User: The target is an SRPBCC domain-containing protein from Flavobacteriales: MIGNPLIIEKQYNCTIEVLWNAISNPNAMKEWYFDVKGFELEVGNQFEFYAGEYLHECRIEDVFLYHKLVYTWTYPIYEGESEVTFLINPDKEFENYSQLKLIHDGIASFPQDDANFSRNSFEAGWEELLEISLREYVE
The starting nanobody, numbered sequentially: DVQLVESGGGVVQPGGSLRLSCVASGYTPSIVIIGWYRQAPGKEREKVAHITDGGIINYADSAKGRFTISRDESKNTVYLQMNSLRPEDTAAYYCRADIGAIGGVYWGQGTLVTVSS

Predicted starting complex, target first:
Amino acid sequence: MIGNPLIIEKQYNCTIEVLWNAISNPNAMKEWYFDVKGFELEVGNQFEFYAGEYLHECRIEDVFLYHKLVYTWTYPIYEGESEVTFLINPDKEFENYSQLKLIHDGIASFPQDDANFSRNSFEAGWEELLEISLREYVE
Amino acid sequence: DVQLVESGGGVVQPGGSLRLSCVASGYTPSIVIIGWYRQAPGKEREKVAHITDGGIINYADSAKGRFTISRDESKNTVYLQMNSLRPEDTAAYYCRADIGAIGGVYWGQGTLVTVSS
Repeated sequence: MIGNPLIIEKQYNCTIEVLWNAISNPNAMKEWYFDVKGFELEVGNQFEFYAGEYLHECRIEDVFLYHKLVYTWTYPIYEGESEVTFLINPDKEFENYSQLKLIHDGIASFPQDDANFSRNSFEAGWEELLEISLREYVE
Repeated sequence: DVQLVESGGGVVQPGGSLRLSCVASGYTPSIVIIGWYRQAPGKEREKVAHITDGGIINYADSAKGRFTISRDESKNTVYLQMNSLRPEDTAAYYCRADIGAIGGVYWGQGTLVTVSS
């Protein structure tokens, strides 16, 4: 892993149970995220999905129910390996709100001469997924 | 999400010219590559040209010297200037936007170009 992770934090008007279901249930993920194949919520499970022509291959590294999901994030035909962490916490001030922290570490390990693997590309893609797609799904 | 709308297609004689336009809307800051593909009847869709958000341009061999990709200052409109058109350029032309390896791609509805003698 190369340091300098991408970190994005969002608050949503939903319970932690709703937010956890959105990130850990493949039927929910199909609605806002990706159509993941082979996803089972357990450490060591490998799953995959396409974003357009880009095949992603992932392996779950850690699960703490209603709080934390960690998996690797790789592209089989490209160099590099990264890791994505989702952290969910209830909002400290407002009981109807939940916090999500997305950490994507190792983006610099991907082909940096390809605009599709730039840090800015990942940041823009995560922002759209989290601020638009996930927000629309859970609120 | 990103929406792409093409225009400028039509019927021209061999040797003629057309200018295609693609207007992007929605979450356009995520676009890292935008360009043109085409699909002739019975053939696979193929790249014609693209431009990256950093301004790097790539042309297919069939387009070099005849076609020019460009975009306006807002970066929301991309053009394909097609000169010296040939019957084999007849195809549906599609705008494509790549939003990176995480976000995938978006396509427009297509605009038809017919080059007939």

Expert: All structures and outcomes here are computed predictions, and none has been confirmed by experiment.

User: In which direction do R96N and I102D together push binding?

Expert: Downward, in the prediction. Both lie in the binder's CDR3, where Arg96 forms a salt bridge with target Glu53 and Ile102 nestles among target Trp73, Phe122, Gly125, Trp126 and Leu129. The mutant has no reliable pose. Removing a charge pair and putting an acid in a hydrophobic pocket could each be costly. The starting design stays the reference.

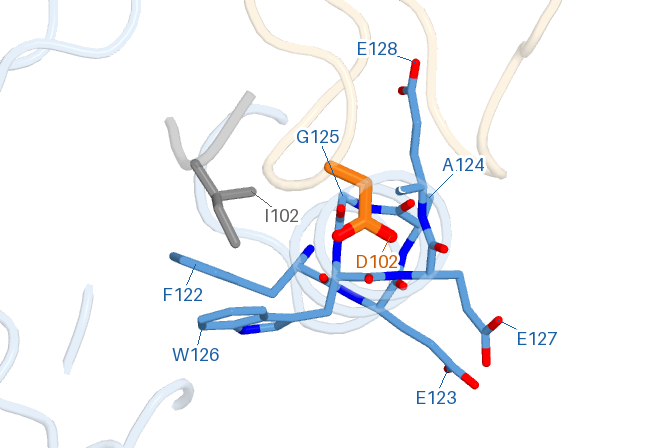
I102D overlaid on the reference pose near target Phe122, Gly125 and Trp126, with the old side chain gray, the new one orange and target residues blue. These views use one predicted model apiece and draw its polar contacts as dashes; a bond that most other predictions lack is treated as absent in the text.

User: What is your verdict on G100I: a help, a hindrance, or neither?

Expert: A predicted hindrance, so it is dropped. The backbone of Gly100 in CDR3 hydrogen-bonds to target Asn116. With isoleucine, the binder cannot be placed confidently. A branched side chain may crowd the site or restrict a bend that glycine allows.

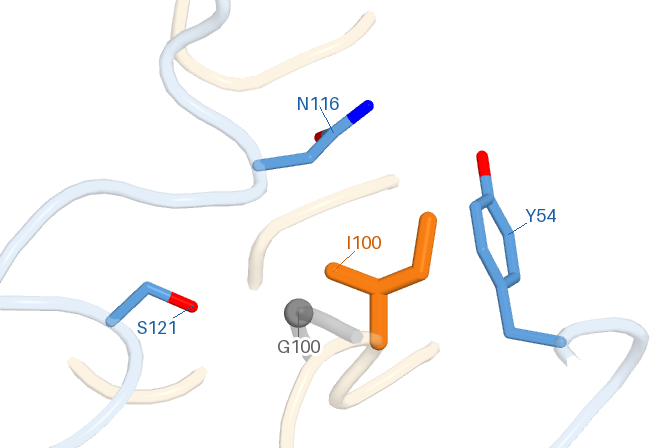
G100I near target Tyr54, Asn116 and Ser121.

User: Is binding lower or higher after G100Q with I102T?

Expert: Lower, as modelled, and the reference stands. The pose is uncertain, so the new contacts are unknown. Glutamine adds bulk where Gly100 meets target Asn116, while threonine offers the aromatic pocket a smaller, more polar group than Ile102. Either could be responsible.

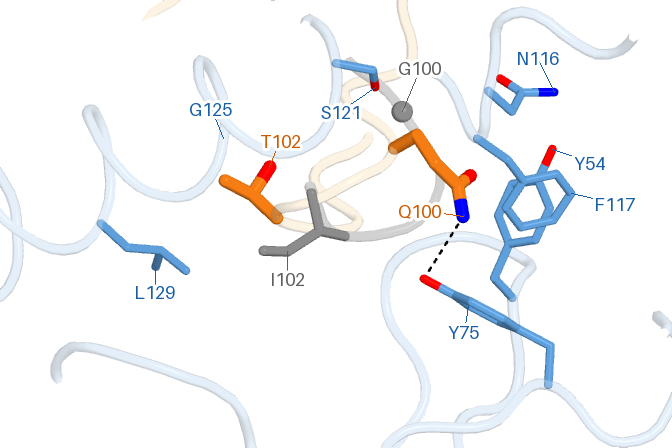
G100Q and I102T near target Asn116, Phe117, Gly125 and Leu129.

User: Predict the consequence of Y27G plus R96Q for target engagement.

Expert: Weaker engagement is expected, so neither is kept. Tyr27 in CDR1 rests against Glu128 on a target helix, and glycine has no side chain to take its place. Glutamine cannot reproduce the salt bridge from Arg96 to target Glu53. No dependable pose emerges to tell these costs apart.

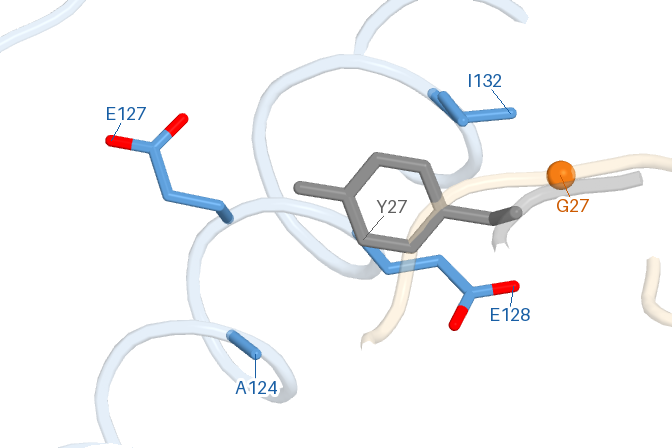
Y27G overlaid on the reference pose near target Glu128 and Ile132.

User: Which way do I102V and V105I move binding?

Expert: Downward, by the prediction, leaving the reference unchanged. Valine is a carbon short of Ile102 and may underfill the pocket around target Trp73 and Trp126. Isoleucine enlarges Val105, a CDR3 residue that only grazes target Gly52. Both mutations are conservative, yet the binder's placement becomes doubtful.

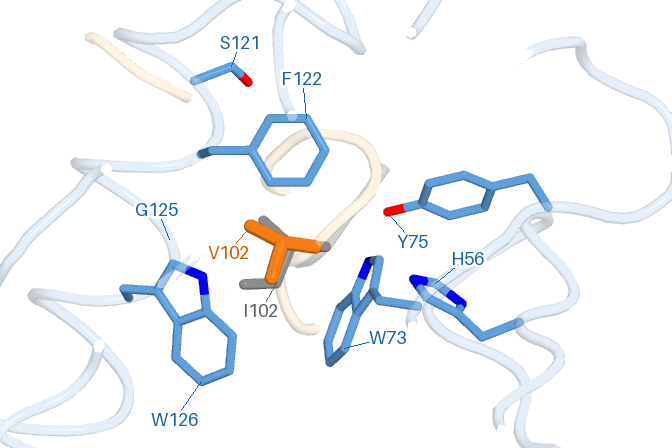
I102V near target Trp73, Phe122 and Trp126.

User: Does G100S help, hinder, or do neither?

Expert: It is predicted to hinder, and Gly100 stays. Even small, polar serine leaves no trustworthy pose. Since isoleucine also fares worse, I infer that the spot beside target Asn116 needs glycine's tiny size or backbone freedom.

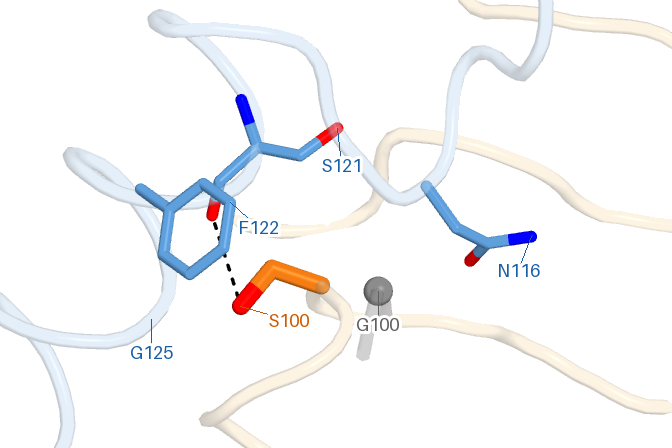
G100S near target Asn116, Ser121 and Phe122.

User: Is binding lower or higher with G100N and I102F?

Expert: Lower, as computed, so both are set aside. Asparagine again replaces the glycine beside target Asn116. Phenylalanine keeps position 102 hydrophobic, but its ring may be too large for the pocket. Without a convincing pose, and with position 100 already sensitive, the ring cannot be singled out.

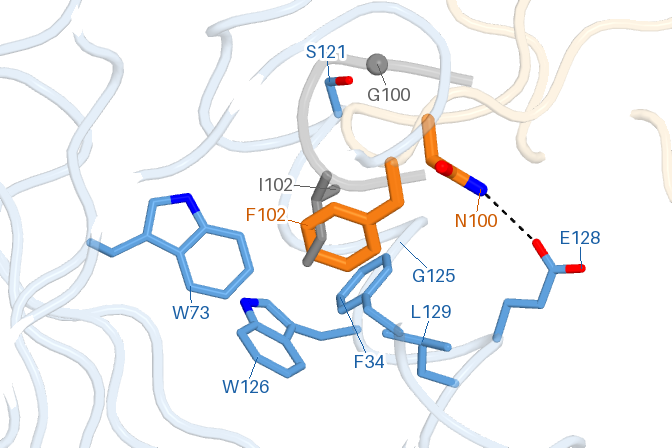
G100N and I102F near target Trp73, Ser121, Trp126 and Leu129.

User: What do you predict V105P does to engagement?

Expert: Stronger engagement is expected. Val105 only brushes Gly52 in a target loop, whereas proline sits snugly against it. Glycine leaves its backbone exposed for a compact ring to approach, and proline may also stiffen CDR3 in a useful shape. This design becomes the reference.

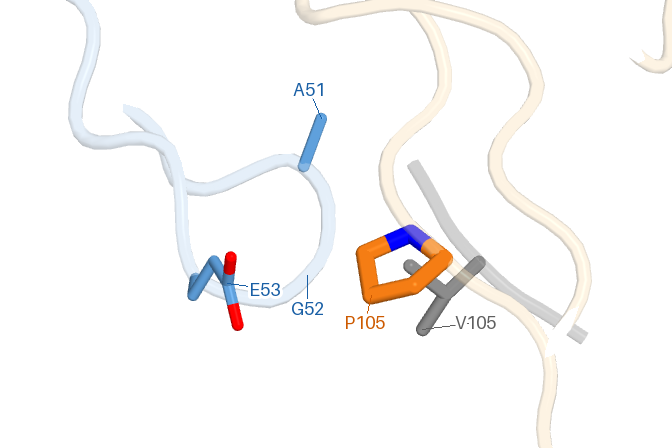
V105P near target Ala51, Gly52 and Glu53.

User: In which direction do G100A and G103T push binding?

Expert: Sharply downward, in the prediction, and the V105P design remains the reference. Gly100 bonds to target Asn116 through its backbone, and Gly103, also in CDR3, skims target Ala51 and Gly52. The mutant has no credible pose. Replacing both glycines may prevent the loop from bending around Ile102.

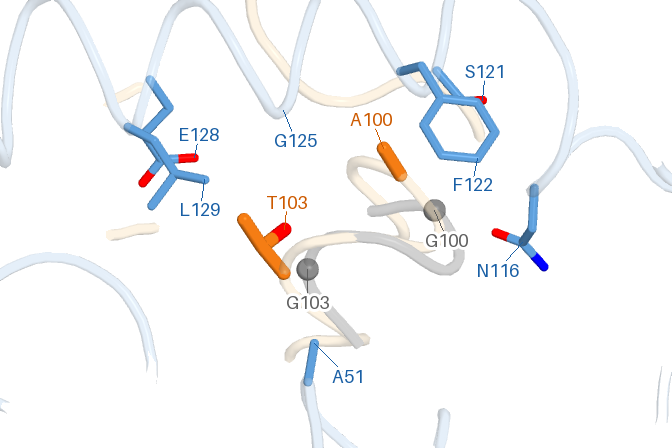
G100A and G103T near target Ala51, Asn116 and Gly125.

User: Your verdict on I99Q with G103S: help, hindrance, or neither?

Expert: A predicted help, and both enter the reference. In CDR3, Gln99 touches target Asn116, Ser121 and Glu128 as lightly as Ile99 does. Ser103 stays near target Ala51 but brushes Gly125 instead of Gly52. Binder Ala101 actually loses its backbone hydrogen bond to target His56, so the contacts do not explain the gain.

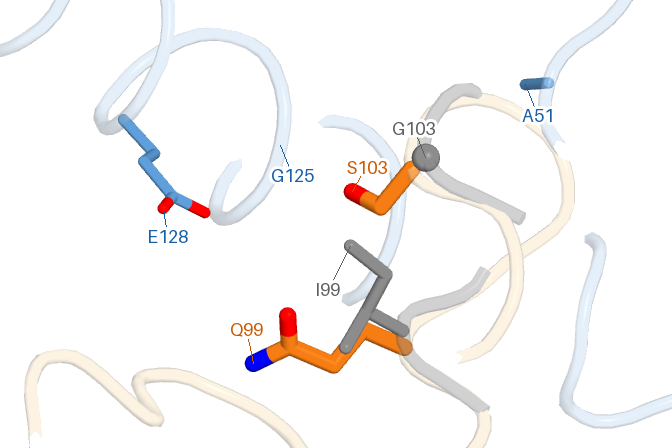
I99Q and G103S near target Ala51, Gly125 and Glu128.

User: Is binding lower or higher after Y27R and G104N?

Expert: Higher, as modelled, and both are carried forward. Gly104 in CDR3 scarcely meets target Ala51 and Gly52, while Asn104 presses against Ala51 and hydrogen-bonds to the Gly52 backbone. Tyr27, which by now leans on target Ile132, gives way to an arginine only lightly touching Ile132 and Glu136.

The wider interface shifts too. Binder Ile33 meets target Asn116, Thr52 in CDR2 meets target Ala115, and binder Asp53 hydrogen-bonds to target Asn120. Binder Asp1 no longer sits near the like charge of target Glu128. In exchange, binder Val32 leaves Ala115 and Gly100 loses its bond to Asn116. The new contacts suggest a role for Asn104, though neither mutation is isolated.

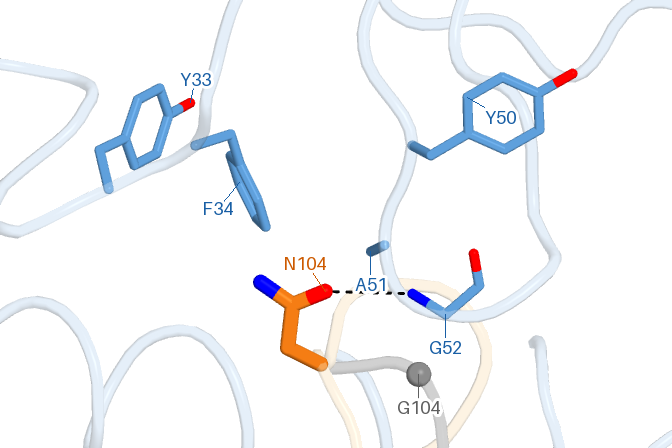
G104N near target Tyr50, Ala51 and Gly52.

User: Predict the consequence of S103G and N104G for engagement.

Expert: Much weaker engagement is expected, so the reference holds. Gly103 makes no lasting target contact, and Gly104 gives up the hydrogen bond and close fit at target Ala51 and Gly52. The recent contacts of binder Ile33, Thr52 and Asp53 vanish, while those of Val32 and Gly100 return. Arg27 is still present, which suggests that the shifted interface depends on the Ser103 and Asn104 pair.

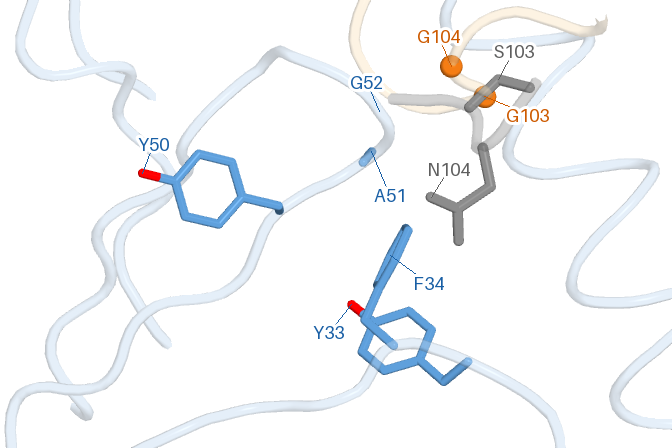
S103G and N104G near target Tyr50, Ala51 and Gly52.

User: Which way does Y106W push binding?

Expert: Upward, in the prediction, making this the new reference. Tyr106, at the end of CDR3, both lies against and hydrogen-bonds to target Glu128. Tryptophan keeps only the packing, and binder Gln99 also loses a hydrogen bond it has by now formed with Glu128. However, binder Arg27 gains a salt bridge to that glutamate, and the Gln99 backbone bonds to target Ser121. The larger ring may help by rearranging its neighbours.

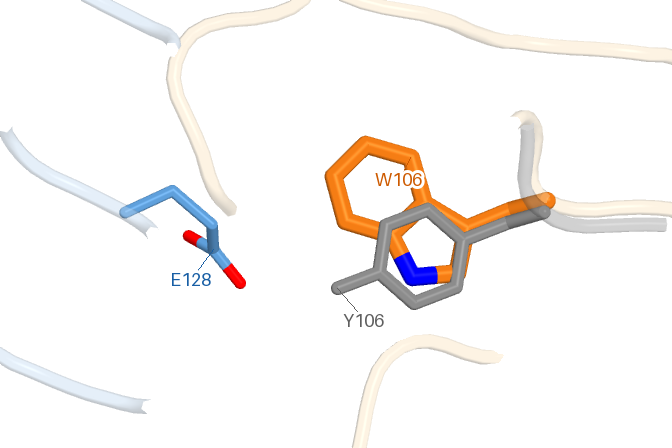
Y106W beside target Glu128.

User: Are S103T and N104T a help, a hindrance, or neither?

Expert: A large predicted hindrance, and neither is kept. Thr103 gains packing against target Gly125 and Leu129, beyond the light touch of Ser103 on Ala51 and Gly52. But Thr104 lacks the hydrogen bond from Asn104 to the target Gly52 backbone, and binder Pro105 loses its fit there too. Packing on the helix apparently cannot replace the grip on that loop.

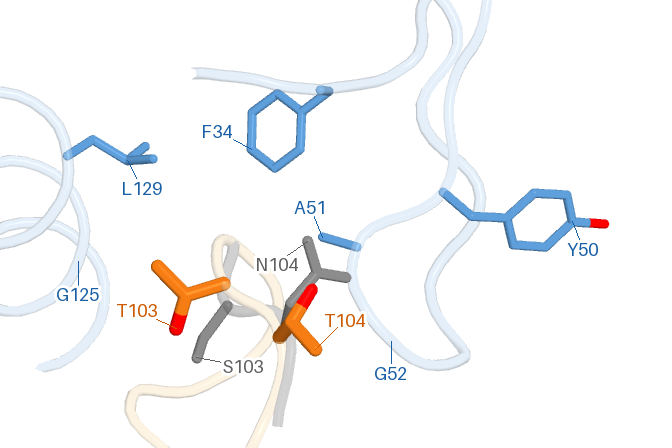
S103T and N104T near target Ala51, Gly52, Gly125 and Leu129.

User: Is binding lower or higher after I102L?

Expert: Lower, as computed, so Ile102 stays. Leucine keeps all of isoleucine's pocket partners and adds target Phe34, while binder Val32 regains target Ala115. Yet binder Pro105 comes away from target Gly52. Leucine's different branching may seat CDR3 less well despite the added contacts.

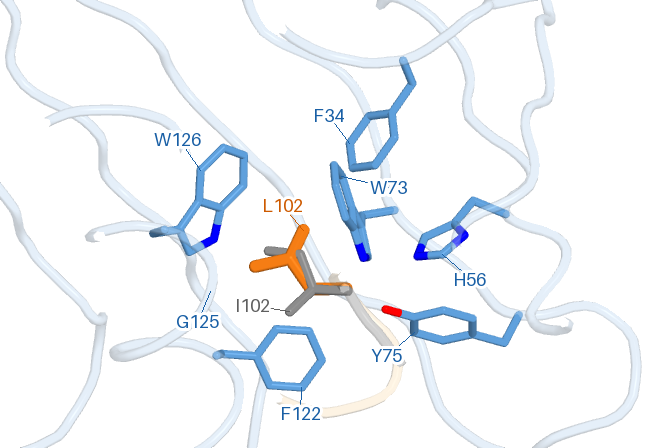
I102L near target Phe34, Trp73, Phe122 and Trp126.

User: Which design is best overall, and what does this target want from a binder?

Expert: The best carries Y27R, I99Q, G103S, G104N, V105P and Y106W. It has a confidently modelled interface and is predicted to bind far better than the start.

Its sequence is: DVQLVESGGGVVQPGGSLRLSCVASGRTPSIVIIGWYRQAPGKEREKVAHITDGGIINYADSAKGRFTISRDESKNTVYLQMNSLRPEDTAAYYCRADQGAISNPWWGQGTLVTVSS

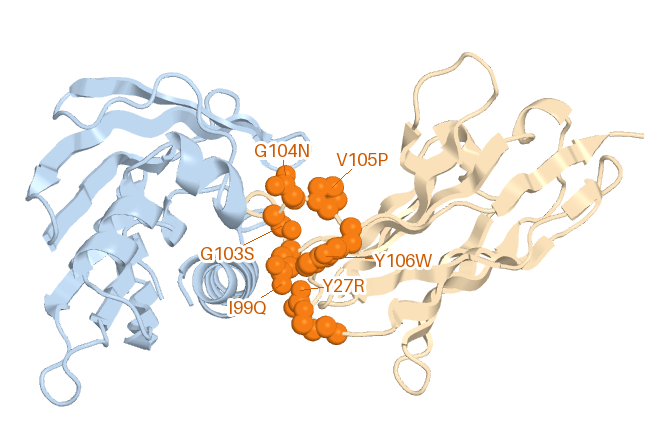
The final complex, with the target pale blue, the binder pale orange and side chains that differ from the start as orange spheres.

The predictions favor an interface carried mainly by CDR3. Ile102 fills the hydrophobic pocket around target Trp73, Phe122, Trp126 and Leu129. Beside it, small Ala101 fits against target Tyr54, Tyr75 and Phe117, with backbone bonds to His56 and Asn116. Position 100 does best as glycine.

At the target's Gly52 loop, they favor an amide at binder position 104 to bond to the backbone and proline at 105 to pack against it, with a small serine at 103. Along the target helix, they favor binder Gln99 against Ala124 and Gly125, and the broad ring of Trp106 on Glu128. Positive Arg27 and Arg96 pair with target Glu128 and Glu53, though neither position is mutated alone. Binder Val32, Ile33, Thr52 and Asp53 add support from target Ala115 to Ser121.

The predictions argue against any tested replacement for Gly100 or Ile102, although most come paired with another mutation. They also disfavor the designs that remove the charge at 96, or that put glycines or threonines at both 103 and 104. Extra hydrophobic contact does not appear worth loosening the hold on target Gly52.